Nanobody variants against a Bacteroidota transposase

Target, a transposase from Bacteroidota (possibly a single domain): MSKRALKTYISKLPKKALEEQILELYEKFPAVKTYYDFAFNPKEDKLIQDAKAKIANEYFPLKRKRPKARRSVAQKFLKHFIKLGVDPHLVADVMCYNLEIALTFSMDKNVPDSFFRSMLNSFNELIQYTSVQGILPEFKERILKIYTDTQKQRWLFDDEFSKGLDIIDLD

Starting nanobody, numbered sequentially rather than by an antibody scheme: DVQLQASGGGSVQAGGSLRLSCVASQNIASMRLFGWYRQVPGSQRERVALIFRDIARYAGSVEGRFTISRDNAKNSIYLQMNNLKPEDSAVYYCRAKSRDSYWGQGTQVTVSS

Predicted starting complex, target first:
Amino acid sequence: MSKRALKTYISKLPKKALEEQILELYEKFPAVKTYYDFAFNPKEDKLIQDAKAKIANEYFPLKRKRPKARRSVAQKFLKHFIKLGVDPHLVADVMCYNLEIALTFSMDKNVPDSFFRSMLNSFNELIQYTSVQGILPEFKERILKIYTDTQKQRWLFDDEFSKGLDIIDLD
Amino acid sequence: DVQLQASGGGSVQAGGSLRLSCVASQNIASMRLFGWYRQVPGSQRERVALIFRDIARYAGSVEGRFTISRDNAKNSIYLQMNNLKPEDSAVYYCRAKSRDSYWGQGTQVTVSS
């Protein structure tokens, strides 16, 4: 609907007008600037390294004595990377990293039930994303290791975690 | 139970380099979190470097000068310390974490001006 109307509008513009419009969007909107800057000079390794470091700092901080363990930090990075079109293998790697560091954090700490619910959602998102992107076989062993670790720690919602494994086996 | 043996400390002049080693008694390939910490007498132990899987992070006072690494084949964790300063003098402890944290016995680093 709005996309169809936009297509009709731009199909009538001369090339010069299209160029000017794209450049105006680039100057006005940080999201557009980020998109084009990434498309022409992709620094995916740096983006991934920075994201992983900031995720890790939530659970195992260097300066502060108490971890904040804000699960939204990883969620925001992952949403951003998907919008940017980052290589799906790198996105899936960050999804696994987030679950793995959460597992390491919870080994010796009491966490609220909402922690386990959030990590279940992240686990389901990992399986769904890797399946949709056609890269699930490459992450199957790592996902199974994550699942096994949740069972060793007796995480809540174990029935729902195991349903995710049924999807992996059905591929 | 994991036993950690720390070594490689010693005395060095400012600007010099040292490489600390920490050898584990068991296979560390399945462990994910490793670190180096340091302590000066009368002070709290401070975090120097942490590595989780493939990502290392450093205290600001050592960033750019120190490098943490691990060698799973040698069951070892390393800290390469370059451009050492007198304020880097401390006992350095390695750490490996699974369910529990395991600590090395410490190795003394002394940097003279």

All structures and binding outcomes here are computed predictions, with no affinity measurements behind them.

The starting design serves as the current lead for the first variant, L50I. Binder Leu50, in CDR2, rests against target loop residues Phe60 and Leu62. L50I is predicted to be a severe impairment, and no reliable bound model emerges. Isoleucine is just as hydrophobic but branches closer to the backbone, so the fit here probably depends on shape.

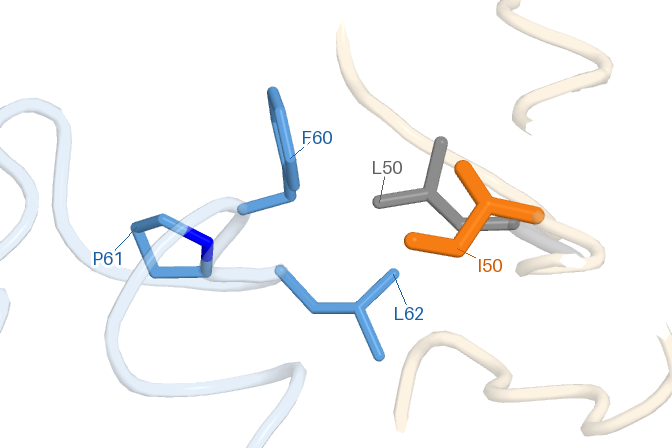
L50I laid onto the earlier pose beside target Phe60, Pro61 and Leu62, with the old side chain gray, the new one orange and target residues blue. Throughout, dashed lines are the polar contacts of just the one model drawn; the description keeps to bonds found in a majority of the models.

Y58W enlarges a CDR2 tyrosine that only grazes target Leu62. The predicted consequence for complex formation is a large loss. The variant has no dependable placement on the target, which so light an original contact does not explain.

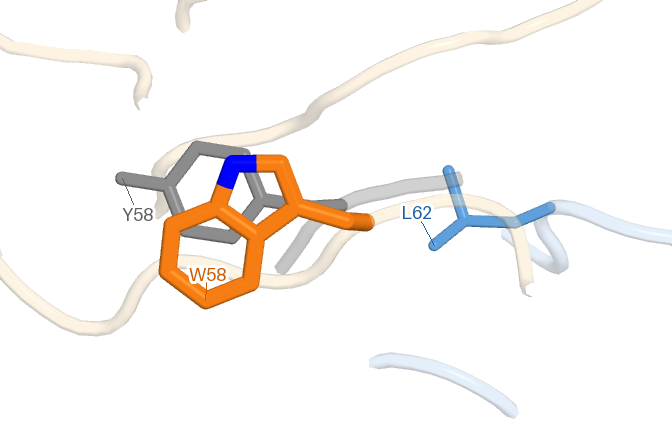
Y58W beside target Leu62.

I55V+R57M alters two CDR2 residues. Ile55 lies against target Gln49, Lys52, Ala53 and Tyr97. Arg57 lies along target Ala53, Ala56, Asn57 and Leu62, and hydrogen bonds to Asn57 and the Phe60 backbone. With both replacements, the modelled association deteriorates sharply and no convincing complex forms. Methionine cannot supply arginine's hydrogen bonds, but this pair alone cannot show which change is responsible.

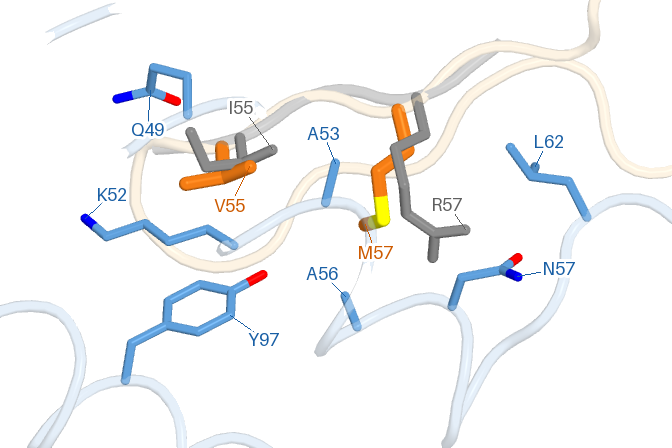
I55V+R57M among target Gln49, Lys52, Ala53, Ala56, Asn57, Leu62 and Tyr97.

R57D+R99M reverses the charge at that same hydrogen-bonding arginine and also replaces CDR3 Arg99, which brushes target Met107 and Asp108. The variant is predicted to leave the binder far less able to bind, with its position unresolved. Aspartate is short and cannot donate the bonds Arg57 makes, though R99M may contribute too.

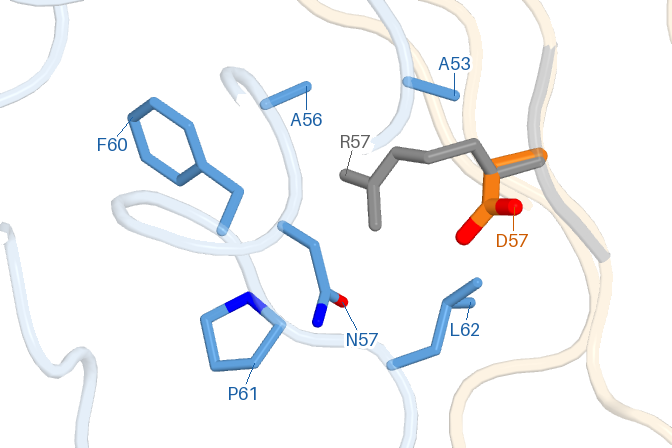
R57D laid onto the earlier pose near target Ala53, Ala56, Asn57, Phe60, Pro61 and Leu62.

R57M next appears alone, replacing the arginine that bonds to target Asn57 and the Phe60 backbone. Computed binding comes out much weaker than for the current lead, without a trustworthy pose. This replacement is therefore enough to account for the I55V+R57M result. A long, flexible side chain apparently does not suffice without the polar tip.

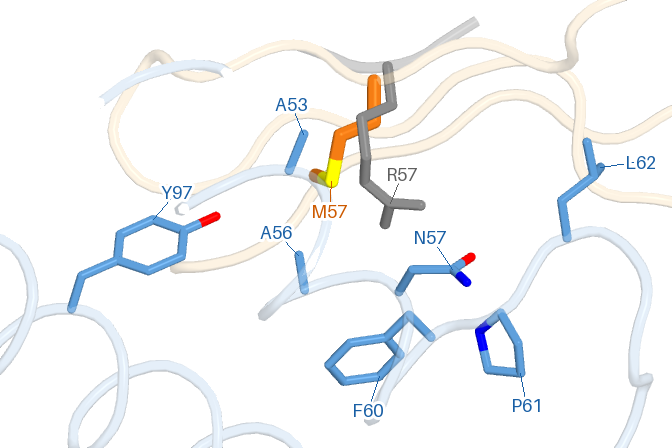
R57M with target Ala53, Ala56, Asn57, Phe60, Pro61, Leu62 and Tyr97.

R57V puts a small, branched residue where the arginine runs past target Ala53 and Ala56. The prediction places it far below the current lead and yields no settled complex. Valine might seem to suit those alanines, but it lacks both arginine's reach and its hydrogen bonding.

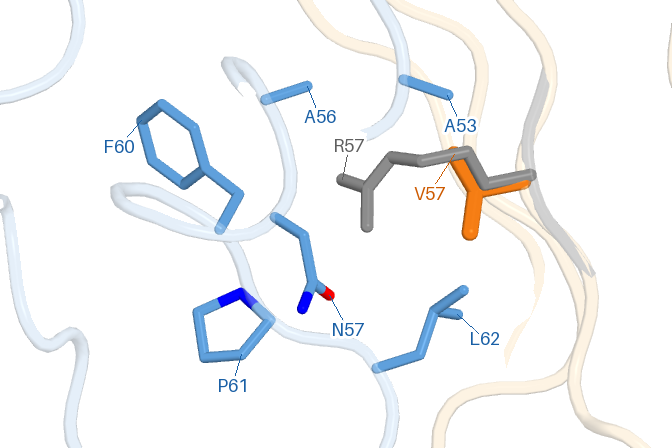
R57V laid onto the earlier pose near target Ala53, Ala56, Asn57, Phe60, Pro61 and Leu62.

D54Y+K97Y replaces two charged residues. In CDR2, Asp54 forms a salt bridge with target Lys52 while sitting near the like-charged target Asp93. In CDR3, Lys97 leans on target Phe60 and pairs with Asp108. The computed result is a major impairment, with no reliable binding arrangement. Losing the salt bridges and adding bulky rings are both plausible causes, and the two sites cannot be separated.

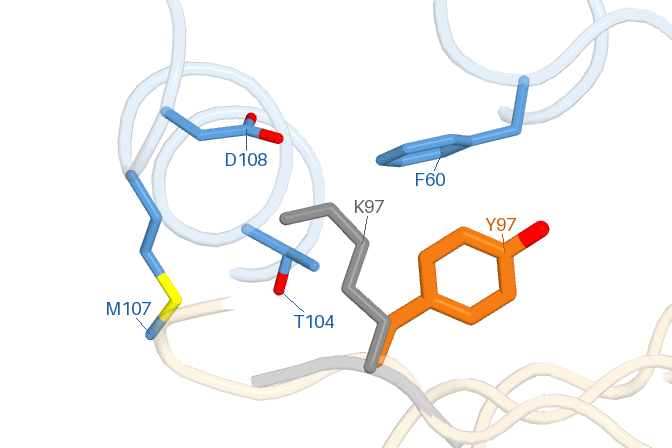
K97Y laid onto the earlier pose near target Phe60, Thr104, Met107 and Asp108.

R57H offers a polar ring in place of the arginine that spans target Ala53, Asn57 and the Phe60 backbone. For complex formation, the predicted consequence is a heavy loss, and the binder's placement is uncertain. Histidine can donate hydrogen bonds, but it is shorter and mostly neutral, so it probably cannot reproduce arginine's geometry.

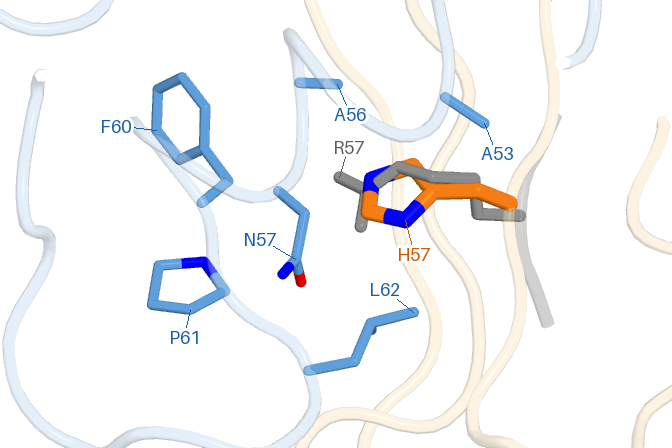
R57H with target Ala53, Ala56, Asn57, Phe60, Pro61 and Leu62.

R53Y changes a CDR2 arginine that contacts target Tyr97 and forms a salt bridge with Glu100, close to the target's own Arg142. With R53Y, the modelled association falls off steeply and no credible pose remains. The pairing with Glu100 likely matters more than any relief from the neighboring positive charge.

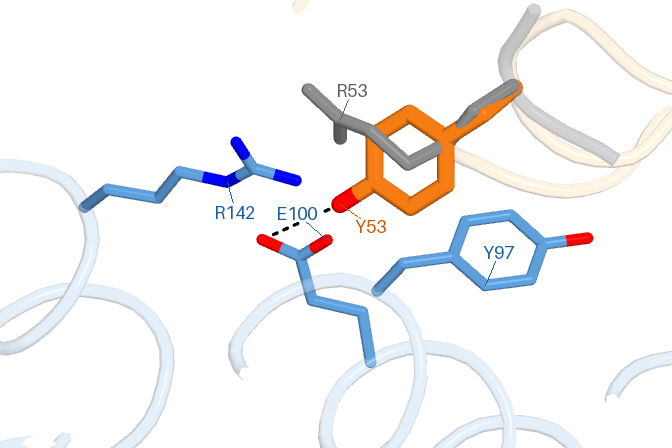
R53Y with target Tyr97, Glu100 and Arg142.

S98I adds hydrophobic bulk in CDR3, where Ser98 makes glancing contact with target Met107. The variant is expected to be much less able to bind, and it finds no well-defined position. The old contact says little about why, although a branched side chain could crowd the site or distort the loop.

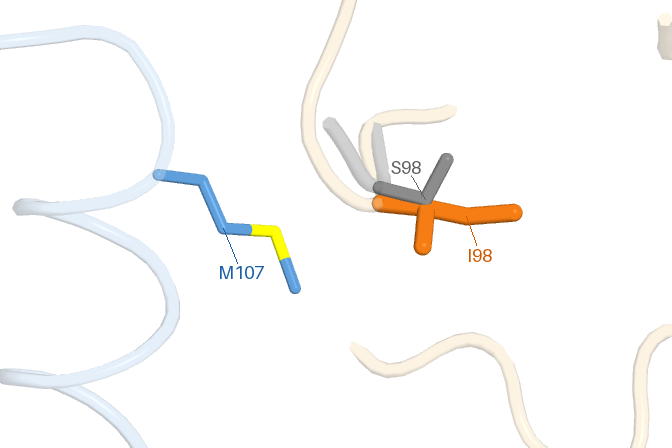
S98I laid onto the earlier pose beside target Met107.

I55V, now on its own, trims one carbon from the isoleucine that meets target Gln49, Lys52, Ala53 and Tyr97. Predicted binding comes out stronger than for the current lead, and this variant takes its place. Val55 gives up Gln49 and keeps the other contacts. The smaller side chain may sit more comfortably against these helices, though the contacts alone do not explain the gain.

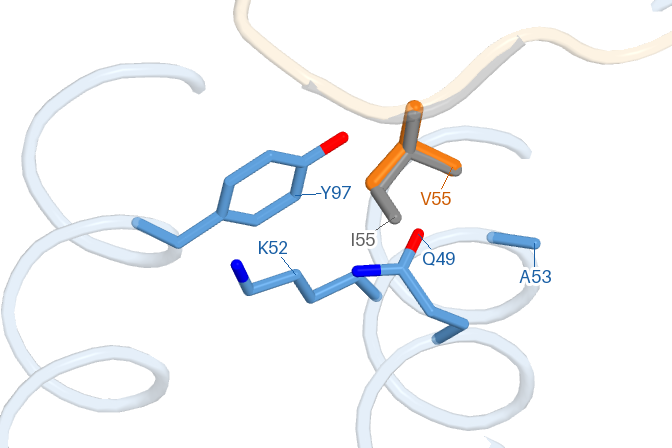
I55V with target Gln49, Lys52, Ala53 and Tyr97.

A29S+S98G combines a change at CDR1 Ala29, which has no persistent target contact, with one at Ser98, which skims target Met107. The prediction puts it about level with the current lead, and neither replacement is kept. Ser29 still has no steady partner and Gly98 still skims Met107. Taken with S98I, this suggests that position 98 needs to be small but does not need a hydroxyl.

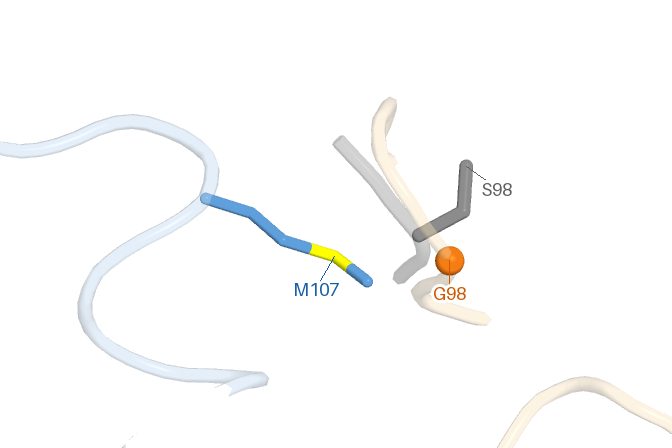
S98G beside target Met107.

R32P+S101D changes both CDR1 and CDR3. Arg32 touches target Glu100 and forms a salt bridge with Asp149, but lies near the positive Lys145. Ser101 has no lasting target contact. The pair is a predicted improvement and is carried forward as the current lead. Pro32 now rests on target Thr104, while Asp101 sits near the like-charged target Asp108. Proline may stiffen CDR1 and relieve repulsion from Lys145, but neither replacement is tested alone, so the credit belongs to the pair.

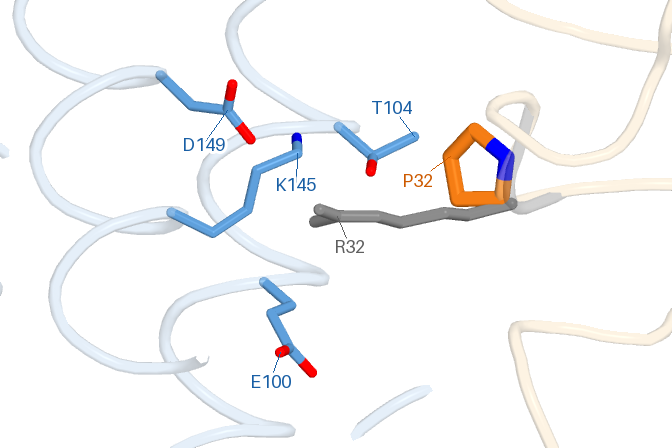
R32P with target Glu100, Thr104, Lys145 and Asp149.

F52H changes the CDR2 ring that nestles among target Tyr97, Glu100, Ile101 and Thr104. The computed consequence for complex formation is a gain, and the variant becomes the current lead. His52 keeps all of that packing and adds hydrogen bonds to target Tyr97 and Thr104. Elsewhere, binder Lys97 comes near the like-charged target Lys109. A polar ring probably suits this partly polar patch because it fills the space while engaging the hydroxyl-bearing residues around it.

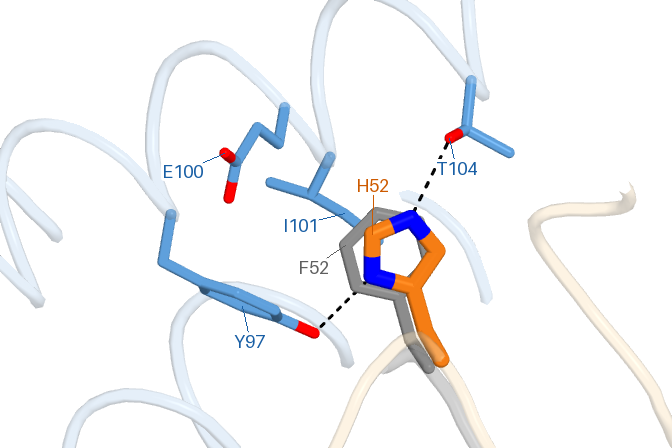
F52H among target Tyr97, Glu100, Ile101 and Thr104.

R57S shortens an arginine that, in the current lead, lies along target Ala53, Ala56 and Asn57 and still bonds to Asn57 and the Phe60 backbone. With R57S, the predicted association deteriorates greatly. Ser57 manages only a faint contact with target Leu62, and binder Arg53 loses its packing against target Tyr97. As with the other replacements here, the likely lesson is that the site needs length and hydrogen-bond donors together.

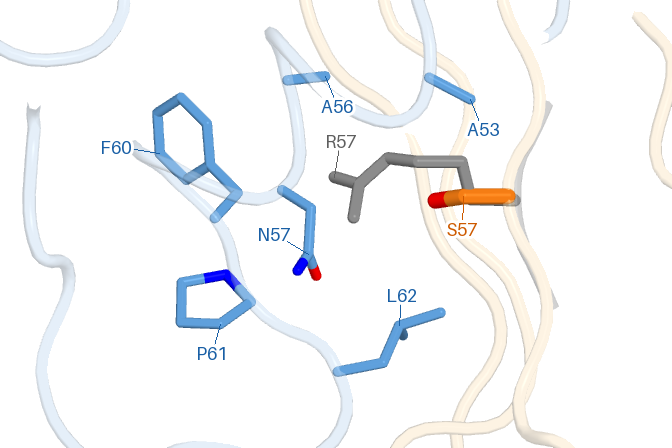
R57S with target Ala53, Ala56, Asn57, Phe60, Pro61 and Leu62.

H52F+D100G restores phenylalanine where His52 bonds to target Tyr97 and Thr104, and replaces CDR3 Asp100, which has no regular target contact. The variant is predicted to be less able to bind than the current lead. Phe52 keeps the packing but loses the hydrogen bonds, Gly100 grazes target Asp108, and binder Lys97 picks up target Thr104. Given the result for F52H alone, the lost bonds are the likely cause, and the effect of D100G remains unknown.

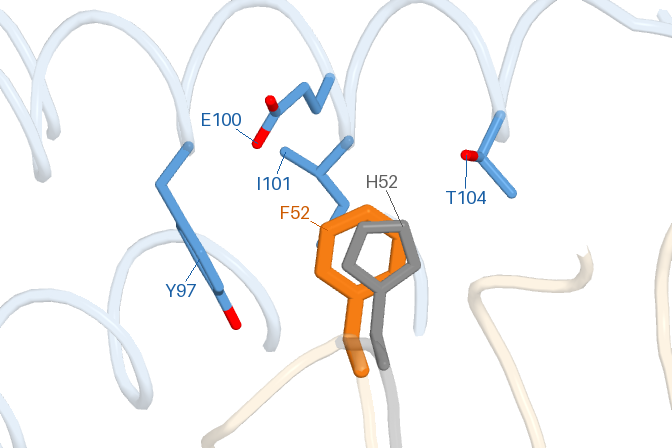
H52F among target Tyr97, Glu100, Ile101 and Thr104.

Y58W+R99L changes two lightly engaged residues, CDR2 Tyr58 beside target Leu62 and CDR3 Arg99 beside target Met107 and Asp108. Modelled binding comes out weaker than for the current lead. Trp58 hardly reaches Leu62, while Leu99 settles against Met107 and no longer touches Asp108. Y58W also fared poorly alone, which makes it a suspect, but removing a positive charge near Asp108 could cost something too.

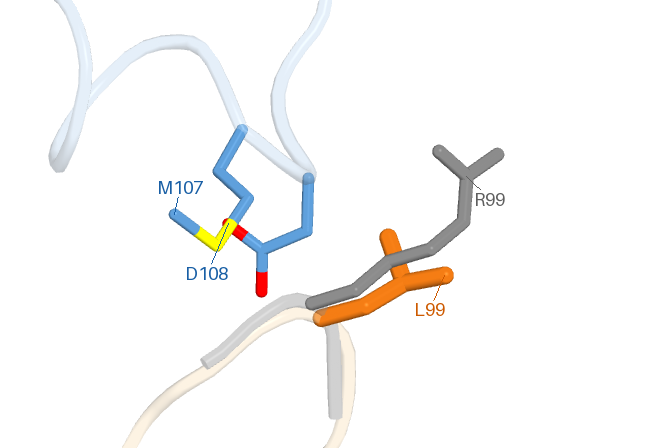
R99L with target Met107 and Asp108.

L33R introduces a charge in CDR1, where Leu33 sits against target Phe60. The prediction ranks it far below the current lead and gives no dependable complex. A long, charged side chain probably fits poorly where leucine covers the aromatic ring.

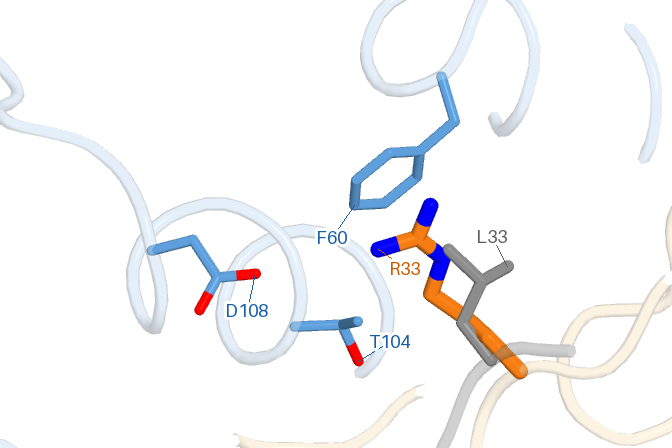
L33R with target Phe60, Thr104 and Asp108.

The best design overall carries R32P+F52H+I55V+S101D. It is predicted to bind far better than the starting nanobody, and its interface is modelled with confidence.

Final sequence: DVQLQASGGGSVQAGGSLRLSCVASQNIASMPLFGWYRQVPGSQRERVALIHRDVARYAGSVEGRFTISRDNAKNSIYLQMNNLKPEDSAVYYCRAKSRDDYWGQGTQVTVSS

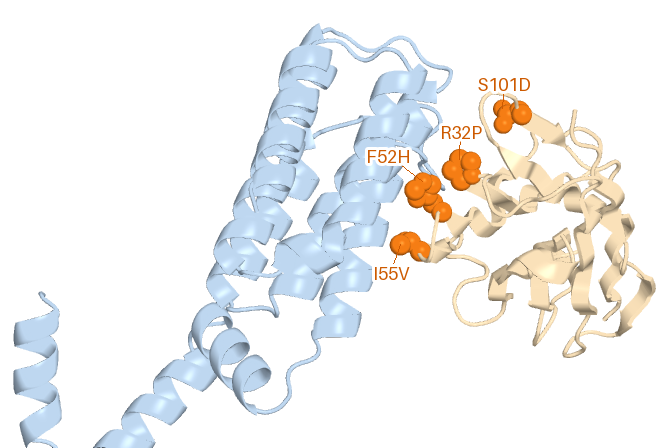
The whole final complex, with the target pale blue, the binder pale orange and side chains that differ from the start as orange spheres.

Against this target, the predictions favor an interface built mainly on CDR2. Binder position 57 wants arginine, long enough to lie along the target helix and bond to Asn57 and the Phe60 backbone. Position 52 favors histidine, which both packs and hydrogen bonds at target Tyr97 and Thr104, and position 55 favors compact valine over isoleucine. Leucines at binder positions 33 and 50 cover target Phe60, with Leu50 also meeting Leu62. Framework Arg47 bonds to the backbone of the same target loop, though it is never varied.

The predictions also favor keeping the salt bridges from binder Arg53 to target Glu100, binder Asp54 to target Lys52, and binder Lys97 to target Asp108, the last two tested only together. Binder Pro32, which meets target Thr104 and Met107 in the final model, is supported only in combination with Asp101. The changes to avoid in the binder are replacing Arg57, putting a charge at 33, branching near the backbone at 50, trading the salt-bridging residues for tyrosine, and adding bulk at 58 or 98, even though those last positions make little contact with the target.